The target was an NYN domain-containing protein from Streptomyces, possibly a single domain of it: MISPPRDEPPALEAHEEEEAENAGPPTLVVDGRGIMTAGRTAASPRAPSMRLLGSALTAIRRKYPDHHVVTVIGTDTVDAVEYDEQHLVDRAIEEGHIVTVPSSSPQAALNVAQQLDATVVSMDNMLRFRAPHPWVGEQGRFIKLARVERDWVFV

The starting binder was a 63-residue helical miniprotein: SEEEEFEELLRLLREFIRAIDAGDRERAEALYRRLRRLIESMRGARALRNVVQFYYRSFLRRQ

The two are predicted to dock like this:
């Protein structure tokens, strides 16, 4: 029996899969307060909304399907959610979608992202935090989120 | 207090990532176990369990 000289299969092109596994997916830390209160003004105060948060997280996961997403929300914001949405808060905590923190959400989100070397997603431009957190200005460390009508836009 | 627990959580996270980056398997495992215990004691921190577990499993695959 004659085997072809190249019976050994050529090296398969699996580089993309191996590099993705070796690199590991990056992490996004989402500052939830601005999202949950999007569209509020002094003239139109509303309770923070888990529905708004959910719609933003859907958009974020569609844009960044290979990222781990952790949302950080202050307990003052979570406690202000309307009664009919409190079950959504409980579920998000139990299912591991949100971290609740005892301090301001923007600062806590930056602190978590710093420790994880993660990227922050926020509606806040974080200008007042840039001096103590200079890494926020580095390429790839900050993603600005905006709400235009009912759509979430990555700036 | 919750603030003190959260600050300890941040400190442990930093040390954990540093241990992983250094390839220090024994220290990374010890910190992983401490992080798991602290996270389980903090109702609001459970989302970090999945992130920490992911980082640790990714580290083990690279060993």
């Amino acid at each position: 029996m004659i085997s072809p000289p190249r019976d050994e299969p050529p090296a398969l092109e699996a580089h993309e899969e191996e590099e993705a596994e070796n690199a590991g997916p990056p992490t996004l830390v989402v500052d939830g307060r601005g999202i949950m209160t999007a569209g509020r003004t002094a003239a139109s105060p509303r309770a923070p909304s888990m529905r708004l948060l959910g719609s933003a997280l859907t958009a974020i996961r569609r844009k960044y399907p290979d990222h781990h997403v952790v949302t950080v929300i202050g307990t003052d914001t979570v406690d202000a959610v309307e009664y009919d949405e409190q079950h959504l808060v409980d579920r998000a905590i139990e299912e591991g979608h949100i971290v609740t923190v005892p301090s301001s959400s923007p600062q806590a989100a930056l602190n978590v992202a710093q420790q994880l070397d993660a990227t922050v997603v926020s509606m806040d431009n974080m200008l007042r935090f840039r001096a103590p957190h200079p890494w926020v200005g580095e390429q790839g460390r900050f993603i600005k989120l905006a709400r235009v009508e009912r759509d979430w836009v990555f700036v | 207090s919750e603030e003190e627990e959260f600050e300890e959580l941040l400190r442990l996270l930093r040390e954990f990532i540093r241990a992983i980056d250094a390839g220090d398997r024994e220290r990374a495992e010890a910190l992983y176990r401490r992080l798991r215990r602290l996270i389980e004691s903090m109702r609001g921190a459970r989302a970090l369990r999945n992130v920490v577990q992911f980082y640790y499993r990714s580290f083990l695959r690279r060993q």

The site combined the target's I98–V101 strand, the helix carrying V112, Q115 and L116, and a patch around P25, T27 and H68. The binder met it with its first helix (F6, L10, L13), a loop (R43, G44) and its third helix (A47, L48, V51, F54, Y55). All structures and binding changes here came from a computational model, not from measurement. Each variant was compared with the parent sequence, the best design up to that point, and every substitution was in the binder.

Owing to G44L, A47H and L48I, the complex was predicted to weaken greatly. In the parent, G44 made a backbone hydrogen bond to target T100, A47 lay against target G96 and I98, and L48 against target V99. Larger side chains may have crowded this strand, but the variant could not be placed reliably.

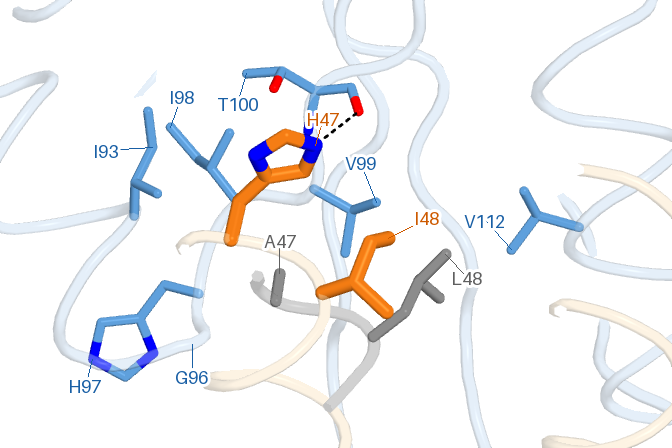
A47H and L48I near target G96–T100, with old side chains gray, new ones orange and target residues blue. In every panel, a dashed line is a polar contact in that particular model; the description keeps to bonds found in a majority of the models.

With F6W, L48F and V51I, predicted binding was preserved. W6 reached target V99 but left A108 and V112, F48 picked up V112, and I51 moved from target L116 to V70. The hydrophobic contacts seemed to be redistributed without net benefit, and the parent was kept.

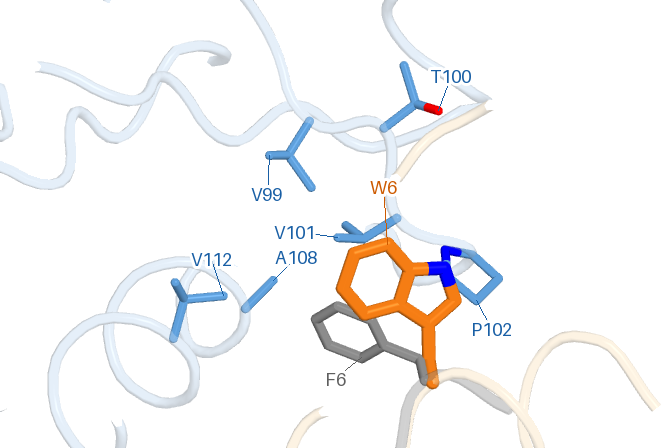
F6W beside target V99–P102, A108 and V112.

The combination of E2K, R14V and I17V was computed to be strongly affinity-reducing. E2 had rested on target P102, while R14 and I17 had only grazed the target around Q115. No dependable pose emerged to explain the loss.

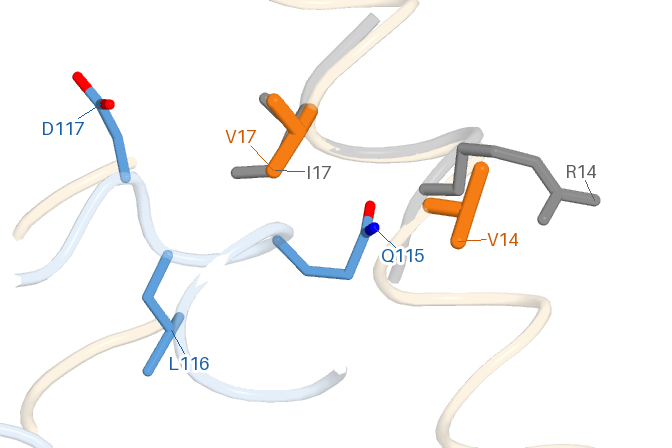
I17V and R14V near target Q115, L116 and D117.

Together, I17V and R46K seemed to help binding in the model. Both conservative substitutions stayed peripheral, with V17 newly brushing target D117 and K46 target E94. Binder R14 settled against target Q115, and binder A47 against target H97, so the gain may have been indirect. This became the parent sequence, and it suggested that I17V alone had not caused the preceding loss.

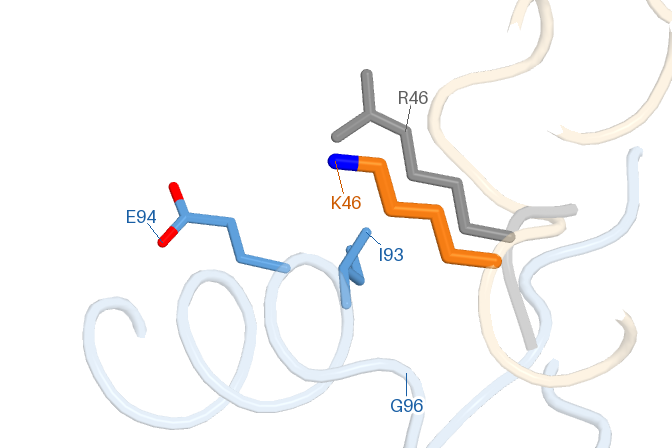
R46K beside target I93, E94 and G96.

With G44Q, R61Q and R62H, the modelled complex weakened. Q44 kept the backbone hydrogen bond to target T100, Q61 made no lasting contact, and H62 only skimmed target N22 and A23. Binder F6 lost target V112, but the contacts did not reveal which substitution was responsible.

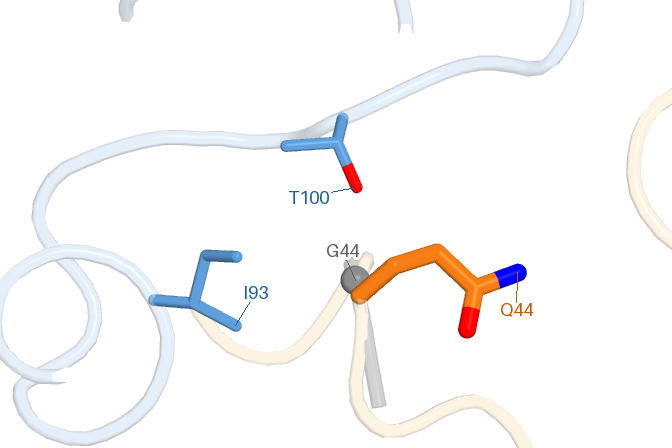
G44Q near target I93 and T100.

In the variant carrying F6L and A47F, predicted binding was greatly diminished. F6 had covered target V101, P102 and V112, and A47 had fitted against target G96–I98. Leucine may have underfilled the first site, or phenylalanine overfilled the second, but the pose was too uncertain to tell.

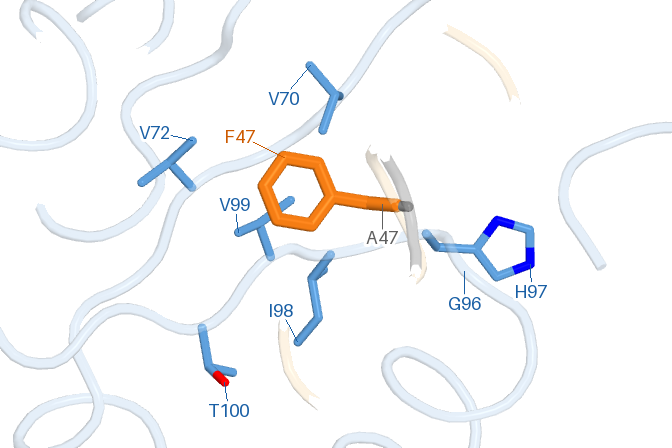
A47F, laid onto the parent's pose, near target V70, V72 and G96–T100.

R14H, L48V and F54E were together predicted to reduce affinity. H14 retained a hydrogen bond to target Q115 but lost arginine's packing there, and the shorter V48 hardly reached target V99. E54 still lay against target P25 and H68, putting a charge where an aromatic ring had been. Thinner nonpolar contact was a plausible cause.

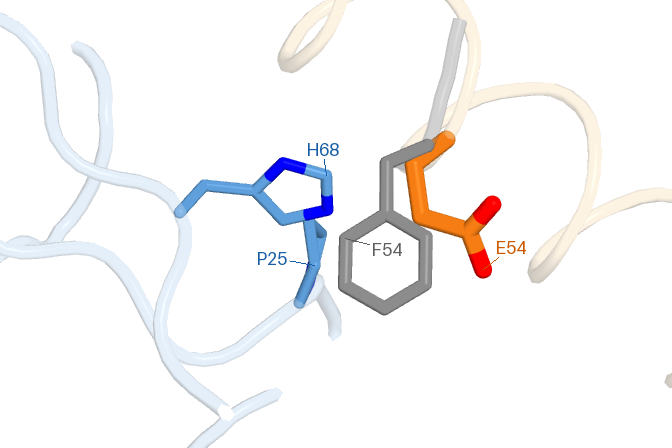
F54E against target P25 and H68.

The pair E3Y and L48D seemed to hurt modelled binding badly. E3 had touched target P102, and L48 target V99. No trustworthy pose was obtained, but burying aspartate on a hydrophobic surface costs hydration without offering a partner, which made L48D the likelier cause.

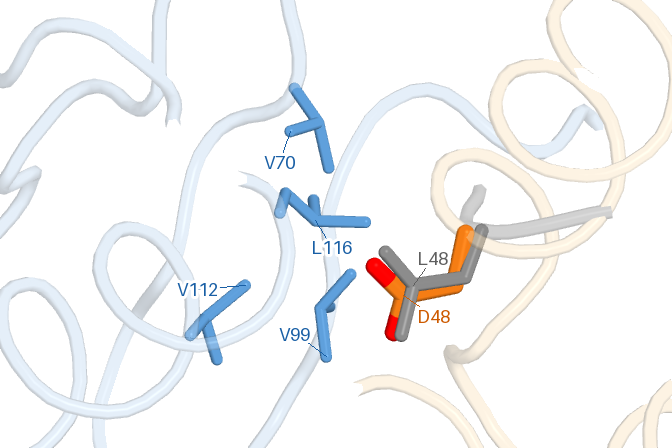
L48D, laid onto the parent's pose, among target V70, V99, V112 and L116.

Owing to F6L and L13F, the complex was predicted to weaken sharply. L6 held target V101 but gave up P102 and V112, while F13 shifted from target Q115 to L116, which binder V51 no longer reached. Both F6L variants had fared very poorly, suggesting that this position needed a broad aromatic side chain, although neither isolated it.

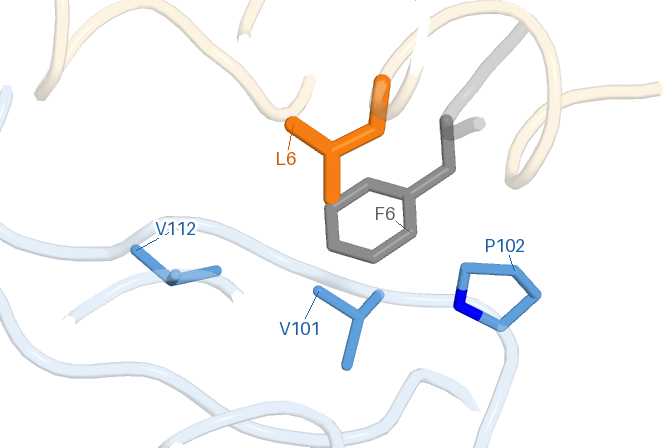
F6L near target V101, P102 and V112.

With R14N and V17L, computed binding was much diminished. N14 still hydrogen-bonded to target Q115 but no longer lay against it, and L17 pressed on target L116. Binder L13 lost target Q115, and binder F6 lost target P102, so the first helix may have shifted unfavorably.

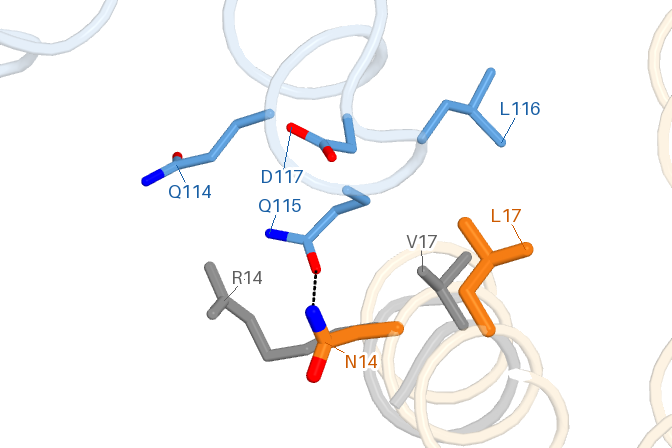
R14N and V17L beside target Q114–D117.

The pairing of F6W with Y55S was predicted to be strongly affinity-reducing. W6 kept the target contacts of F6 and added V99. Y55 had packed against target T27 and L116, hydrogen-bonding to the former and to the backbone of the latter, whereas S55 made no steady contact. Since an earlier variant had tolerated F6W, losing the tyrosine probably mattered most.

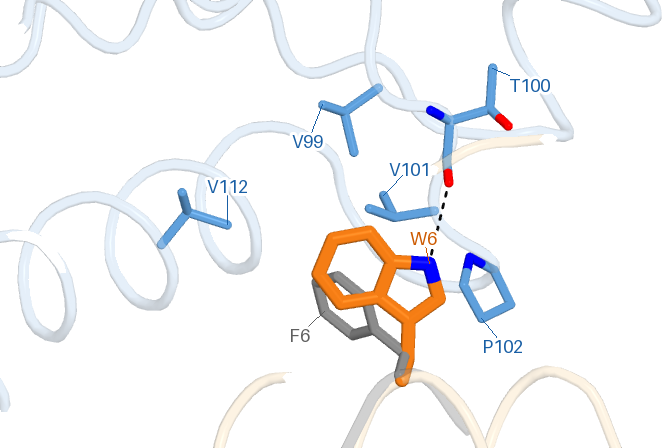
F6W against target V99–P102 and V112.

D21K with R43P appeared to help predicted binding. Binder D21 had sat near the like charge of target D117, and lysine turned that repulsion into a salt bridge. P43 gave up arginine's salt bridge to target D90 and only grazed target I93. The charge reversal offered the clearest explanation, though proline may also have stiffened the loop. Both were carried into the new parent sequence.

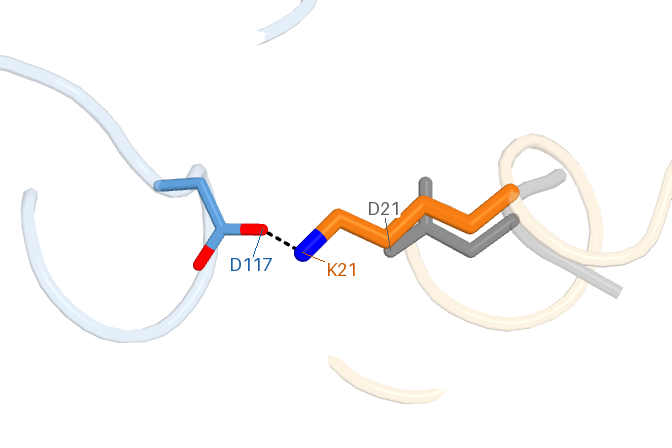
D21K beside target D117.

After R25V and A45M, the modelled complex held about as well as before. Binder position 25 stayed clear of the target. M45 leaned on target V99, which alanine had scarcely reached, but binder G44 lost its hydrogen bond to target T100. These effects may have cancelled, and the parent was retained.

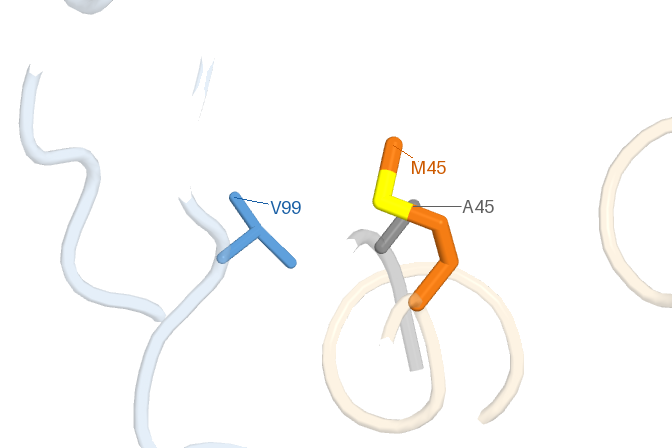
A45M beside target V99.

In the A45M and Y55K variant, predicted binding was diminished. M45 again met target V99, while binder L48 lost it. K55 only brushed the target around P25, T27 and L116, without tyrosine's hydrogen bonds. As A45M had just been tolerated, suspicion again fell on position 55.

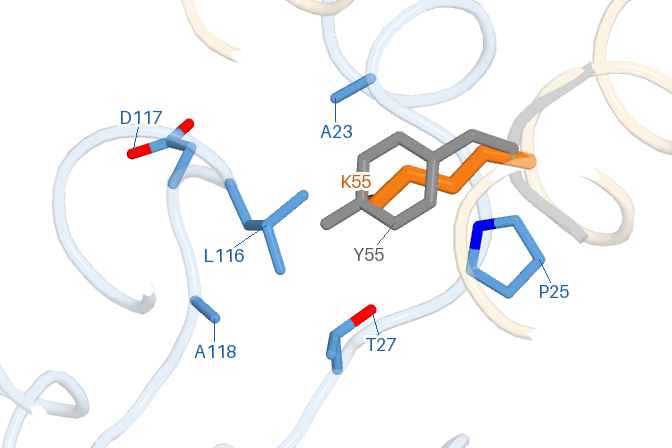
Y55K among target A23, P25, T27 and L116–A118.

L31V, V51I and F54S were together computed to enhance affinity. Binder position 31 remained outside the interface. I51 kept target L116 and exchanged V70 for T27 and H68, while S54 traded the ring's contacts with target P25 and P26 for a hydrogen bond to H68. The small serine may have made room for isoleucine, which had appeared earlier in a variant with no gain. All three entered the parent sequence.

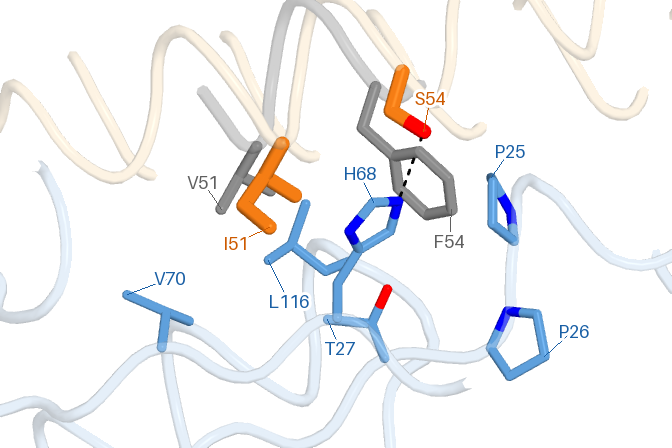
V51I and F54S near target P25–T27, H68, V70 and L116.

L10M and P43E seemed not to matter for modelled binding. M10 covered target N111, V112 and Q115 as leucine had, and E43, like proline, only skimmed target I93. The parent sequence stood.

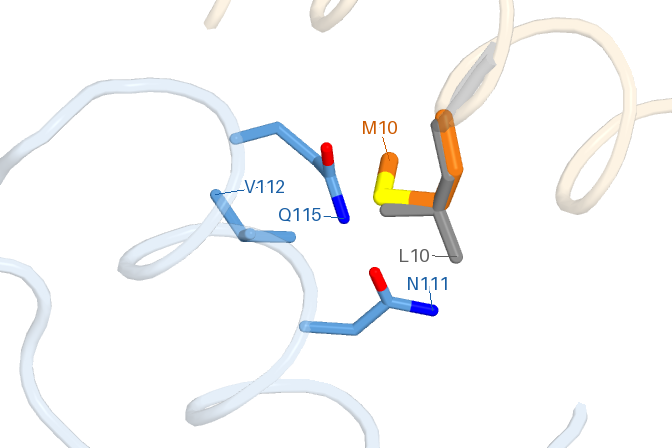
L10M against target N111, V112 and Q115.

The best design, predicted to bind far better than the start, carried I17V, D21K, L31V, R43P, R46K, V51I and F54S: SEEEEFEELLRLLREFVRAIKAGDRERAEAVYRRLRRLIESMPGAKALRNIVQSYYRSFLRRQ

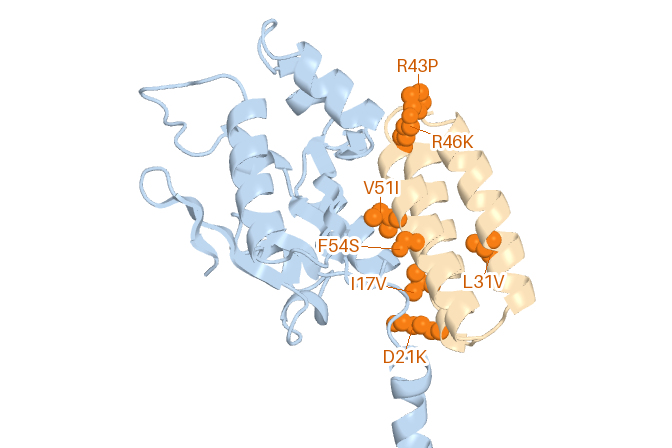
The final complex, with the target pale blue, the binder pale orange and the substituted side chains as orange spheres.

The predictions favored a hydrophobic center with well-matched polar edges, although grouped substitutions left each position's share uncertain. In the center, they favored an aromatic binder residue 6 over target V101, P102 and V112, leucine or methionine at 10, and a sizeable nonpolar residue 48 against target V99. Along the target strand, glycine at 44 and alanine at 47 remained the safest choices. Tyrosine at 55 supplied both packing and hydrogen bonds at target T27 and L116, with isoleucine at 51 and serine at 54 meeting target H68. At the edges, arginine at 14 suited target Q115, and lysines at 21 and 46 formed salt bridges with target D117 and E94 in the final model.

The predictions argued against an acidic residue facing target D117, a short or charged side chain at binder position 48, bulk at 47, leucine at 6, and giving up Y55.